# Tuning an antibody Fv against a DUF771 protein

The starting design is an antibody Fv that sits across a partly helical, partly stranded surface of its target, a DUF771 domain-containing protein from Sporolactobacillus. All structures and outcomes here are computed predictions, and none has been tested experimentally.

Target sequence: MPDVQVIVDNQFLAQEVDKVIGQRLSDMGVGTYWTMQRLEYETGHKRDWIKDHILSDPALFREPRPIAKIVKGQWLFRAKGMSEHLDKLFDQL

Starting design: VH: EVQLQESGAELMKPGASVKISCKATGYISTEAIFEWIKQRPGHSLEWIGEIFSLYPTAYYNEKVKGKVTFTADASSNTAYMQLSSLTSEDSAVYYCARLSDGFQYWGQGTTLTVSS VL: DIELTQSPATLSVTPGDSVSLSCRASQSVSDKLHWYQQKSHESPRLLIKYASTLESGIPSRFSGSGSGTDFTLSINSVETEDFGVYFCQQDNNYPFTFGGGTKLDIK

Here is the predicted structure of the unmutated complex.
């Protein structure tokens, strides 16, 4: 498994964080981003469980469009990609 | 109960490399994130990074970029930290810990001494 | 990086005294603030998780409070076994960071 290091562009990341906040207040859709708090709500598990059992999967980090990454010290997820990933995990139960 | 056993103390010369291990035993934990922490004498604790043991994905403090490499062996529940190009600044106690609602379990610490 | 500032740096007390130790974060860490005790030549031990939740096996004389940026560890009626260094630590943001510590000394 490759090591993952996040190279942070602060200007781009600030814009992405603001976008997620605005979209959470008004949105239902395609292209929205989730925070760790939303993923805790969707899974019913706390962050550290999610990190070990969900975020350990390297498929979430594959370029060029990773589903998960760390942005300005915080986890950020593509909502559609993560939702589909969770559906697959549920099917394995 | 979970126990973390680190490899023994190391005395190294500048420029060398060292690999420290951390083996978890006891009650099996479904939360298998290994944390690595550095403590220099007279200094506070410094988080080095973490590795997920199931599909070993590692995250590093930017301060240790290029110095540290994490690996893990899920079958033996063992994590490894390699430090390269050692200097006197690397002399410290290195702890492994398990992340589970805070750093719940800690290894005994590995003392690394780098001297010329 | 989130800086955690602990105060006081050293606190000298007599067994039986009650004390409060402060930890201030440079920005909000929500409730993702944990407290550890480290005695001489020992590994740290988790005392309080998520600002206020007492870890299993820790005496009830320890308590934690706060959220956001200002956090307090309280020890009601200090015992001789409580002397050592206390660290706060946040894991809300990468990189995870520790405070500089508060040394609790017997007087």
């Amino acid at each position: 498994m490759p090591d993952v290091q996040v190279i942070v562009d602060n200007q781009f990341l600030a814009q992405e964080v603001d976008k997620v906040i605005g979209q959470r207040l008004s949105d239902m859709g395609v292209g929205t981003y989730w925070t760790m708090q939303r993923l805790e709500y969707e899974t019913g598990h706390k962050r550290d469980w999610i990190k070990d059992h969900i975020l350990s999967d390297p498929a979430l980090f594959r370029e060029p469009r990773p589903i998960a990454k760390i942005v300005k010290g915080q986890w950020l997820f593509r909502a559609k990609g993560m939702s589909e990933h969770l559906d697959k995990l549920f099917d394995q139960l | 109960e979970v126990q973390l056993q680190e490899s023994g103390a190391e005395l190294m010369k500048p420029g060398a490399s060292v690999k420290i291990s951390c083996k978890a035993t006891g009650y099996i934990s479904t939360e298998a994130i290994f944390e690595w922490i550095k403590q220099r004498p007279g200094h506070s604790l410094e988080w080095i990074g973490e590795i997920f043991s199931l599909y070993p994905t590692a995250y590093y403090n930017e301060k240790v970029k290029g110095k540290v490499t994490f690996t893990a062996d899920a079958s033996s529940n063992t994590a490894y930290m390699q430090l390269s190009s050692l200097t006197s600044e690397d002399s410290a106690v290195y702890y492994c810990a398990r992340l589970s609602d805070g750093f719940q379990y800690w290894g005994q610490g590995t003392t690394l001494t780098v001297s010329s | 990086d989130i800086e955690l500032t602990q105060s006081p740096a050293t606190l000298s007390v007599t067994p039986g005294d009650s004390v409060s130790l402060s930890c201030r974060a440079s920005q909000s860490v929500s409730d993702k603030l944990h407290w550890y005790q480290q005695k001489s030549h020992e590994s740290p031990r988790l005392l309080i998780k998520y600002a206020s939740t007492l870890e299993s096996g820790i005496p009830s004389r320890f308590s934690g409070s706060g959220s956001g940026t200002d956090f307090t560890l309280s020890i009601n009626s200090v015992e001789t076994e409580d002397f050592g260094v206390y660290f706060c630590q946040q894991d809300n943001n990468y990189p995870f960071t520790f405070g500089g510590g508060t040394k609790l000394d017997i007087k």

Numbering runs sequentially along each chain rather than by an antibody scheme. Binder residues are marked heavy or light, and unmarked residues belong to the target.

The heavy chain covers a charged helix and the loop after it. Heavy Glu50 forms a salt bridge with Lys51, heavy Leu99 and Asp101 meet Asp48, and heavy Phe52 and Tyr55 lie along the stretch from Leu55 to Pro58. From CDR-L3, light Asp91 pairs with Arg47, while light Asn92, Asn93 and Tyr94 meet the strand region around Ile70, Gln74 and Trp75. This is the first working design, meaning the best so far, against which each mutant is judged.

## Heavy F52A and L99I

What happens to predicted binding when the binder carries heavy F52A and L99I?

It probably deteriorates. In CDR-H2, heavy Phe52 rests against Lys51, Leu55 and Ser56, and in CDR-H3, heavy Leu99 rests against Asp48. Alanine removes the ring, and isoleucine moves a branch closer to the backbone. Either could loosen the fit, but the mutant has no reliable pose to inspect. Both substitutions are dropped.

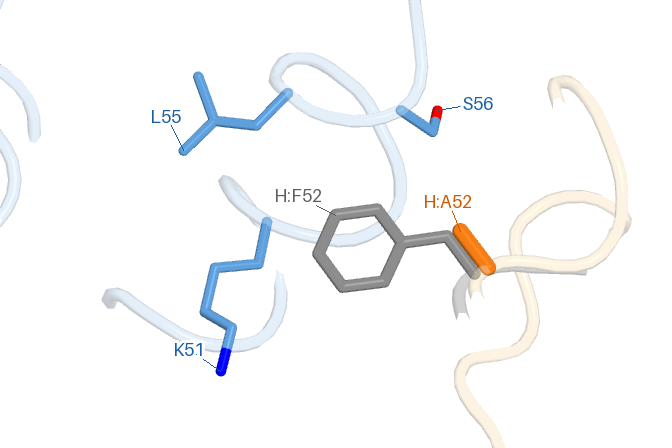
Heavy F52A is overlaid on the earlier pose near Lys51, Leu55 and Ser56, with the old side chain gray, the new one orange and target residues blue. These views use one predicted model apiece and draw its polar contacts as dashes; the text counts only contacts that most of the models share.

## Heavy Y59K

Up, down or flat: where does heavy Y59K send predicted binding?

Down. Heavy Tyr59 of CDR-H2 lies against Val4, Ile70 and Trp75, a hydrophobic group. The mutant cannot be placed with confidence, but a flexible, charged lysine is plausibly a poor replacement for a broad ring here. The tyrosine stays.

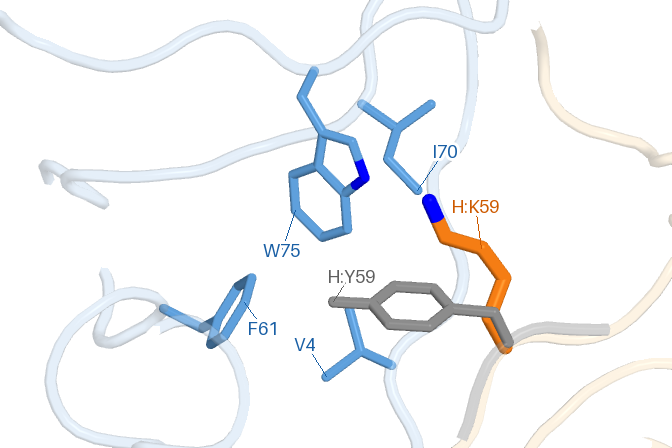
Heavy Y59K is overlaid on the earlier pose beside Val4, Ile70 and Trp75.

## Heavy A32M and light N93I

Is the mutant with heavy A32M and light N93I predicted to be better, worse or tied?

Worse. Heavy Ala32 in CDR-H1 only grazes Asp52, while light Asn93 hydrogen-bonds to Gln74. Methionine may crowd the helix, and isoleucine's side chain cannot hydrogen-bond. With the pose uncertain and the changes made together, neither can be singled out, and neither is kept.

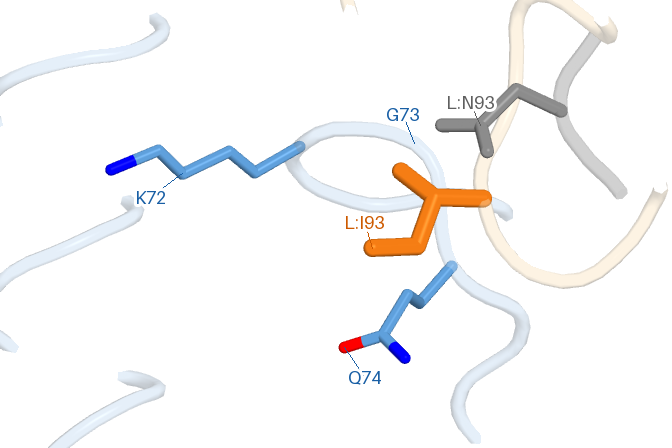
Light N93I is shown with Lys72, Gly73 and Gln74.

## Light Y94M

Is light Y94M expected to make a poorer binder than the working design?

Yes, a poorer one. Light Tyr94 hydrogen-bonds to Lys51, packs against Ile70 and Trp75, and makes a backbone hydrogen bond with Gly73. It thus links the target's helix to its strands. Methionine offers neither ring nor hydroxyl, which may be why no dependable pose emerges. The tyrosine is retained.

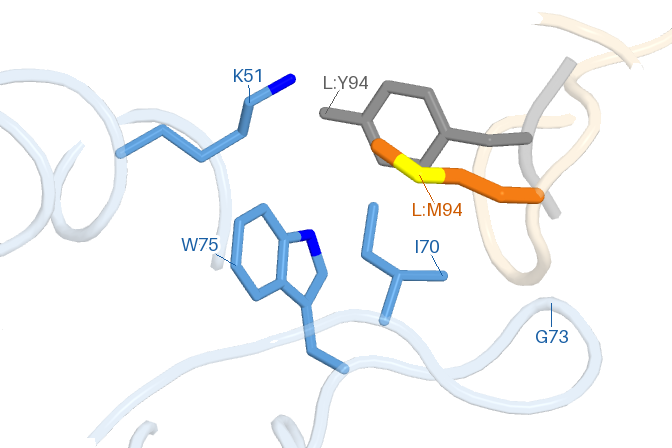
Light Y94M is shown among Lys51, Ile70, Gly73 and Trp75.

## Heavy E31Q

Does heavy E31Q compromise predicted binding?

Yes, it does. Heavy Glu31 in CDR-H1 merely brushes Asp52 and His53, and glutamine keeps its shape while removing its charge. The mutant's placement is uncertain, and such faint contacts do not explain the decline. The working design is unchanged.

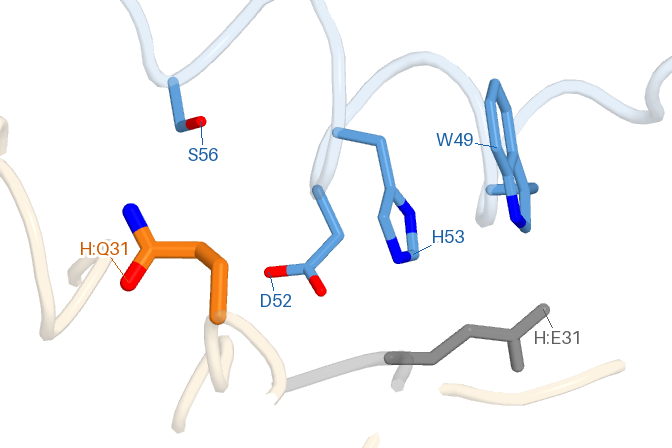
Heavy E31Q is overlaid on the earlier pose near Asp52 and His53.

## Heavy E50G and light F96L

How does predicted binding respond to heavy E50G with light F96L?

It probably weakens. Heavy Glu50 supplies the salt bridge to Lys51, which light Phe96 in CDR-L3 only just reaches. Glycine removes the acid altogether, and leucine shrinks its neighbor. Losing the charge pair is a likely cause, though there is no trustworthy pose and leucine may contribute. Both are discarded.

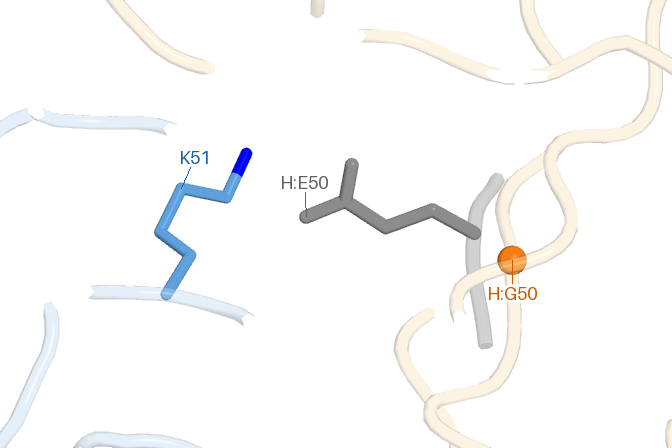
Heavy E50G is overlaid on the earlier pose facing Lys51.

## Light N92D and Y94F

Do light N92D and Y94F move predicted binding up, move it down or leave it flat?

Down. Light Asn92 bonds to Gln74 through its backbone, something aspartate could also do, albeit with an added charge. Phenylalanine keeps the ring of light Tyr94 but lacks the hydroxyl that can bond to Lys51. That loss is a reasonable suspect, but the pair yields no firm pose and the effects cannot be separated. Neither is adopted.

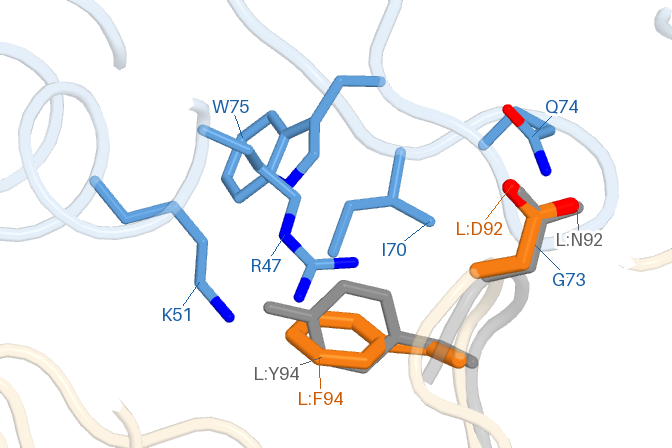
Light N92D and Y94F are overlaid on the earlier pose with Lys51, Gln74 and Trp75.

## Heavy I33F and S100H

Better, worse or tied: what is the prediction for heavy I33F with S100H?

Better, by a large margin. In CDR-H1, heavy Ile33 lies against Lys51 and Asp52, whereas the new phenylalanine packs on Lys51. In CDR-H3, heavy Ser100 skims Asp48, and histidine extends that light touch to Trp49 and Asp52. The pose shifts, and heavy Tyr55 lets go of Ser56 and Asp57.

An aromatic face suits the long hydrocarbon stem of a lysine, and the larger side chains may seat the Fv more snugly on the helix. The credit belongs to the pair, which enters the working design.

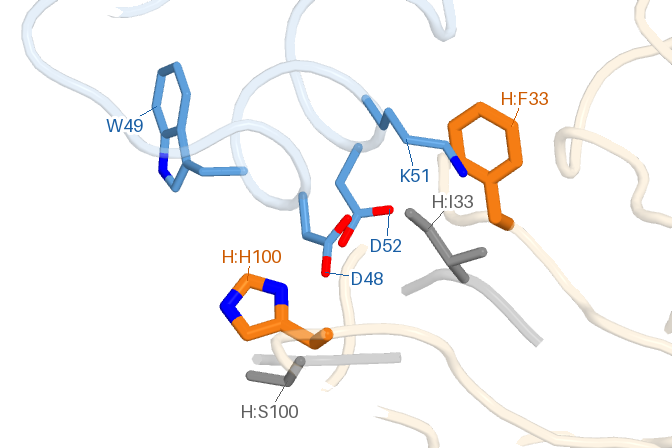
Heavy I33F and S100H are shown with Asp48, Trp49, Lys51 and Asp52.

## Heavy E50D and D101N

Should heavy E50D with D101N give a poorer predicted binder than the working design?

Yes, a far poorer one. Aspartate keeps the charge of heavy Glu50 but may be too short to reach Lys51. Heavy Asp101 makes a backbone hydrogen bond to Asp48 while bringing like charges together, so asparagine might seem a relief. Yet no convincing pose remains, and either conservative change could be responsible. Both are rejected.

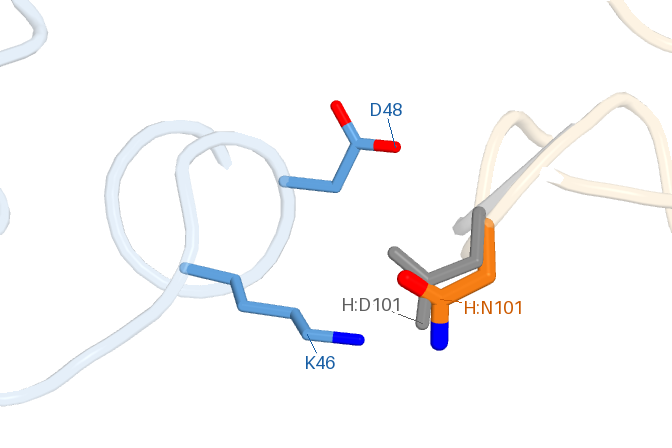
Heavy D101N is overlaid on the earlier pose near Lys46 and Asp48.

## Heavy F52N

Is heavy F52N expected to compromise binding?

No, it is a predicted improvement. In the shifted pose, heavy Phe52 packs against Leu55, Ser56 and Phe61. Asparagine instead hydrogen-bonds to the backbone of Ser56. Nearby, heavy Thr30 gains hydrogen bonds with Asp52 and Ser56, and heavy Ile28 meets His53, although heavy Thr57 leaves Phe61.

A compact amide appears to suit this loop's exposed backbone. Alanine, tried earlier alongside another substitution, could offer no such side-chain bond. Heavy Asn52 is carried forward.

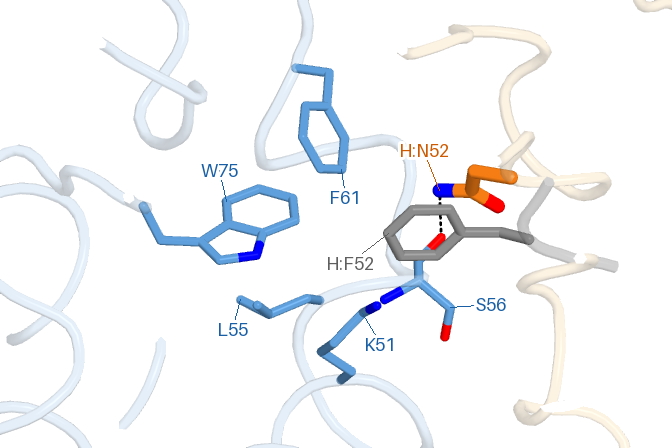
Heavy F52N is shown with Leu55, Ser56 and Phe61.

## Light K32D

What becomes of predicted binding with light K32D?

It probably declines. Neither lysine nor aspartate at this CDR-L1 position makes lasting contact with the target. Elsewhere, light Asp91 gains packing on Arg47 and light Asn93 bonds to Gln74, but heavy Phe33 and Asn52 both lose hold of Ser56. The charge reversal seems to act indirectly, perhaps by tilting the Fv. The lysine stays.

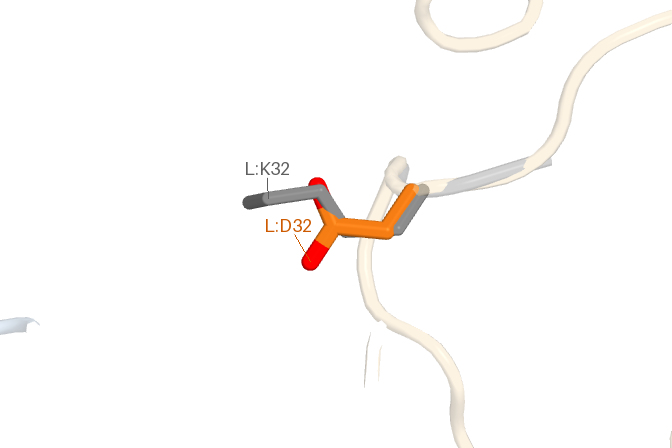
Light K32D is shown with no target residue close enough to draw.

## Heavy L54P and Y55V

With heavy L54P and Y55V, is predicted binding up, down or flat?

Up. In CDR-H2, heavy Leu54 touches Ser56 and Pro58, and proline keeps only the Ser56 contact. Valine covers Pro58 and Phe61, as heavy Tyr55 does before it. Heavy Asn52 now bonds to the backbone of Leu55, heavy Thr57 returns to Phe61, and heavy Arg98 forms a salt bridge with Asp52. The recent contacts of heavy Ile28 and Thr30 disappear.

Proline may stiffen the loop while the smaller valine lets it settle, though their contributions are not separated. Both join the working design.

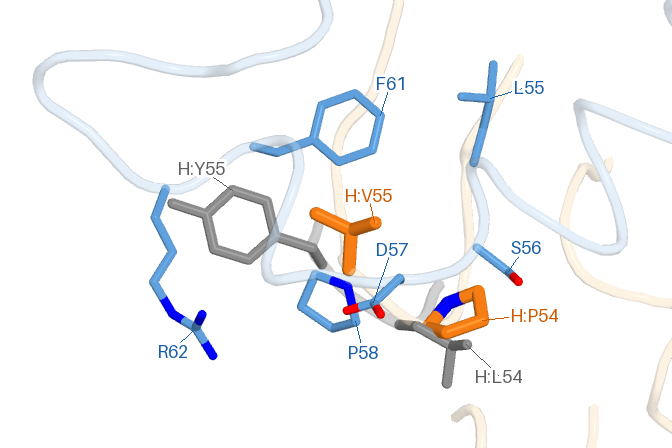
Heavy L54P and Y55V are shown with Ser56, Pro58 and Phe61.

## Heavy L99W

Does the prediction for heavy L99W come out better, worse or tied?

Worse. Tryptophan packs on Asp48 as heavy Leu99 does, and even adds a hydrogen bond to it. However, the neighboring heavy Arg98 loses its salt bridge with Asp52. The bulky ring may disturb CDR-H3 more than its new bond repays. The leucine remains.

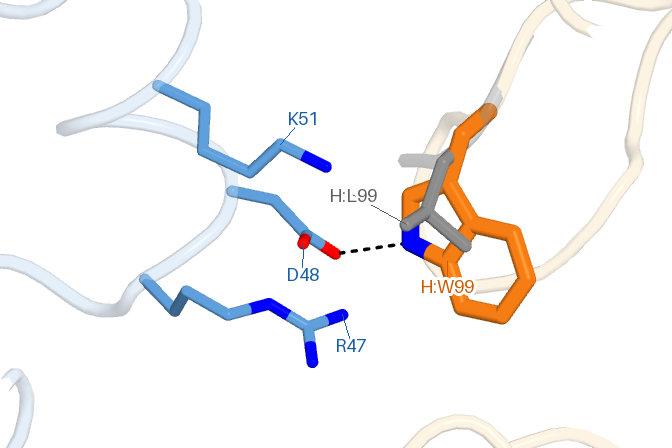
Heavy L99W is shown with Arg47, Asp48 and Lys51.

## Light N92Y

Is the light N92Y mutant a poorer predicted binder than the working design?

No, it is about equivalent. Tyrosine preserves the backbone hydrogen bond from light Asn92 to Gln74, which probably explains the tolerance. Light Asn93 gains a bond to Gln74, while the salt bridge from heavy Arg98 to Asp52 goes, so losing that bridge need not be costly. With no clear gain, the asparagine stays.

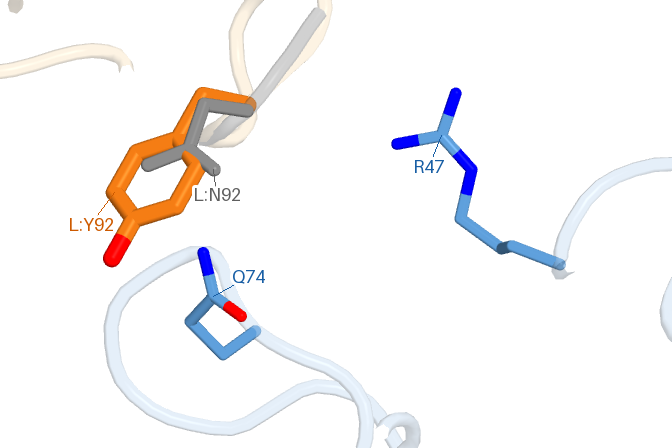
Light N92Y is shown beside Arg47 and Gln74.

## Light D91Y

Does light D91Y compromise binding in the prediction?

Yes. Light Asp91 forms a salt bridge and a backbone hydrogen bond with Arg47, despite lying close to the like-charged Asp48. Tyrosine keeps the backbone bond and packs on the arginine, but gives up the charge pair. The bridge from heavy Arg98 to Asp52 also goes.

New contacts join heavy Leu99 to Lys51, heavy Gly102 to Asp48, and light Tyr50 to Lys46, apparently without compensating. Arg47 seems to favor an acidic partner, and the aspartate is kept.

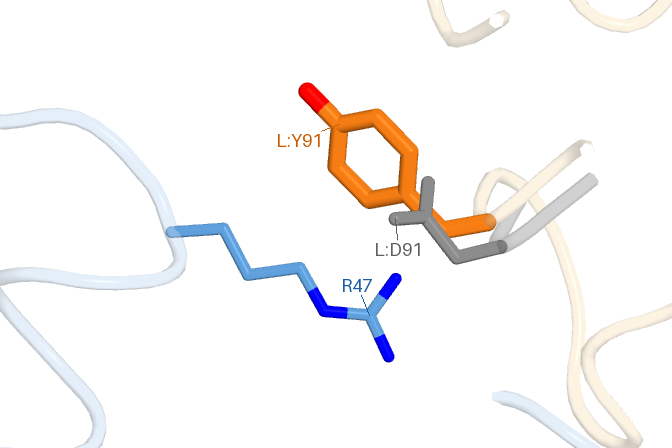
Light D91Y is shown against Arg47.

## Heavy L99W and D101N

What happens to predicted binding when heavy L99W is combined with D101N?

It probably deteriorates sharply. Tryptophan again packs on Asp48 and hydrogen-bonds to it. Asparagine keeps the backbone bond of heavy Asp101 and removes the like-charge pairing with Asp48.

Since L99W alone does less predicted harm, D101N appears to add to the loss, at least beside tryptophan. The contacts do not show why, although the aspartate might shape CDR-H3 or complement nearby Lys46. Neither substitution is kept.

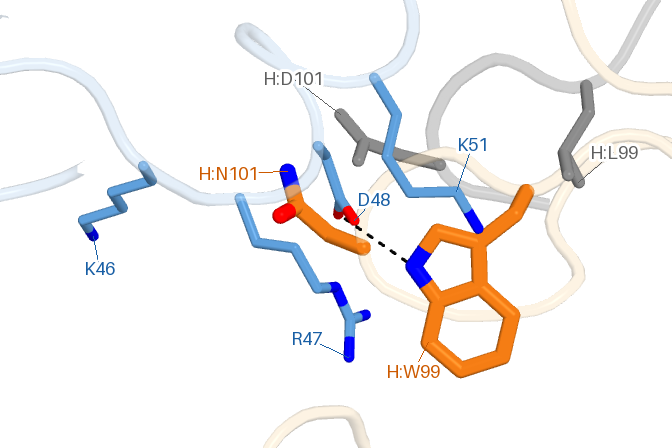
Heavy L99W and D101N are shown with Lys46, Arg47, Asp48 and Lys51.

## Heavy F33L and light Y94F

Up, down or flat: how do heavy F33L and light Y94F affect predicted binding?

Down, and steeply. By now heavy Phe33 packs against Lys51 and Trp75, and light Tyr94 hydrogen-bonds to those same residues. Leucine removes the ring from the first, and phenylalanine removes the hydroxyl from the second. The mutant has no credible pose, perhaps because both changes weaken the same patch, though their shares are unknown. The working design stands.

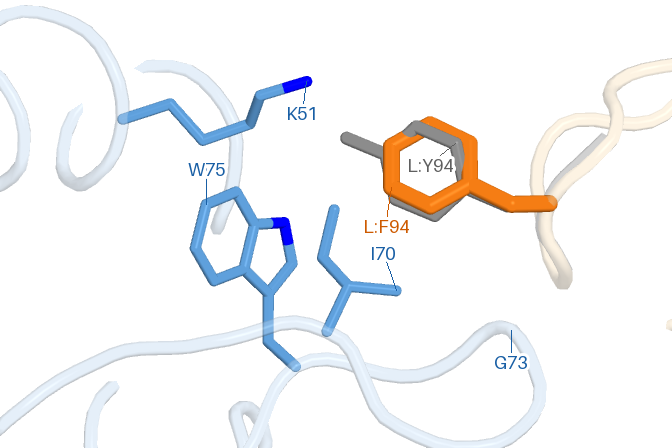
Light Y94F is overlaid on the earlier pose among Lys51, Ile70, Gly73 and Trp75.

## What this target asks of a binder

The best design overall carries heavy I33F, F52N, L54P, Y55V and S100H, with the light chain unchanged. Its interface is modelled with confidence, and it is predicted to bind far better than the starting design.

Final design: VH: EVQLQESGAELMKPGASVKISCKATGYISTEAFFEWIKQRPGHSLEWIGEINSPVPTAYYNEKVKGKVTFTADASSNTAYMQLSSLTSEDSAVYYCARLHDGFQYWGQGTTLTVSS VL: DIELTQSPATLSVTPGDSVSLSCRASQSVSDKLHWYQQKSHESPRLLIKYASTLESGIPSRFSGSGSGTDFTLSINSVETEDFGVYFCQQDNNYPFTFGGGTKLDIK

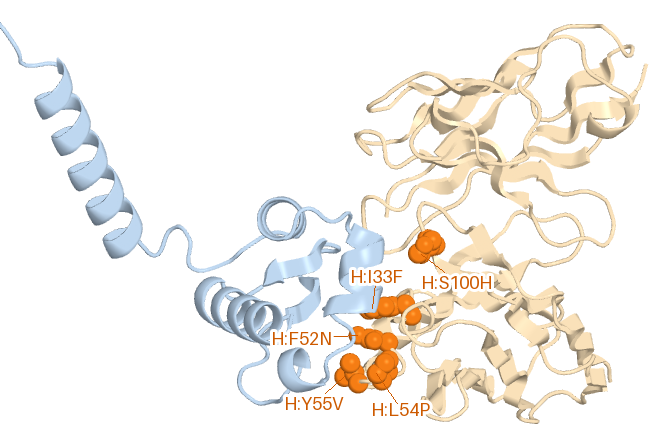
The whole final complex is shown with the target pale blue, the binder pale orange and the side chains that differ from the start as orange spheres.

The predictions favor enclosing Lys51 with a long acid at heavy position 50, an aromatic ring at heavy 33 and a tyrosine at light 94. The last two also meet Trp75, while light Tyr94 and heavy Tyr59 cover Ile70. On the same helix, Arg47 favors an acid at light 91, and Asp48 is best served by heavy Leu99 and Asp101. Heavy His100 arrives together with heavy Phe33, so its own value is unresolved.

From Leu55 to Phe61, the predictions favor a compact CDR-H2, with an amide at heavy 52 to bond to the target's backbone, followed by proline at heavy 54 and valine at heavy 55. Light 92 works through its backbone and accepts tyrosine as well as asparagine.

They disfavor lysine at heavy 59, tryptophan at heavy 99, and changing the charges at heavy 31 or light 32, despite how little those two touch the target. Every mutant that alters heavy Glu50, heavy Asp101 or light Tyr94 is also predicted to bind less well, though mostly in paired substitutions. Here, neither an extra hydrogen bond nor the removal of an apparent charge clash is enough to promise better predicted binding.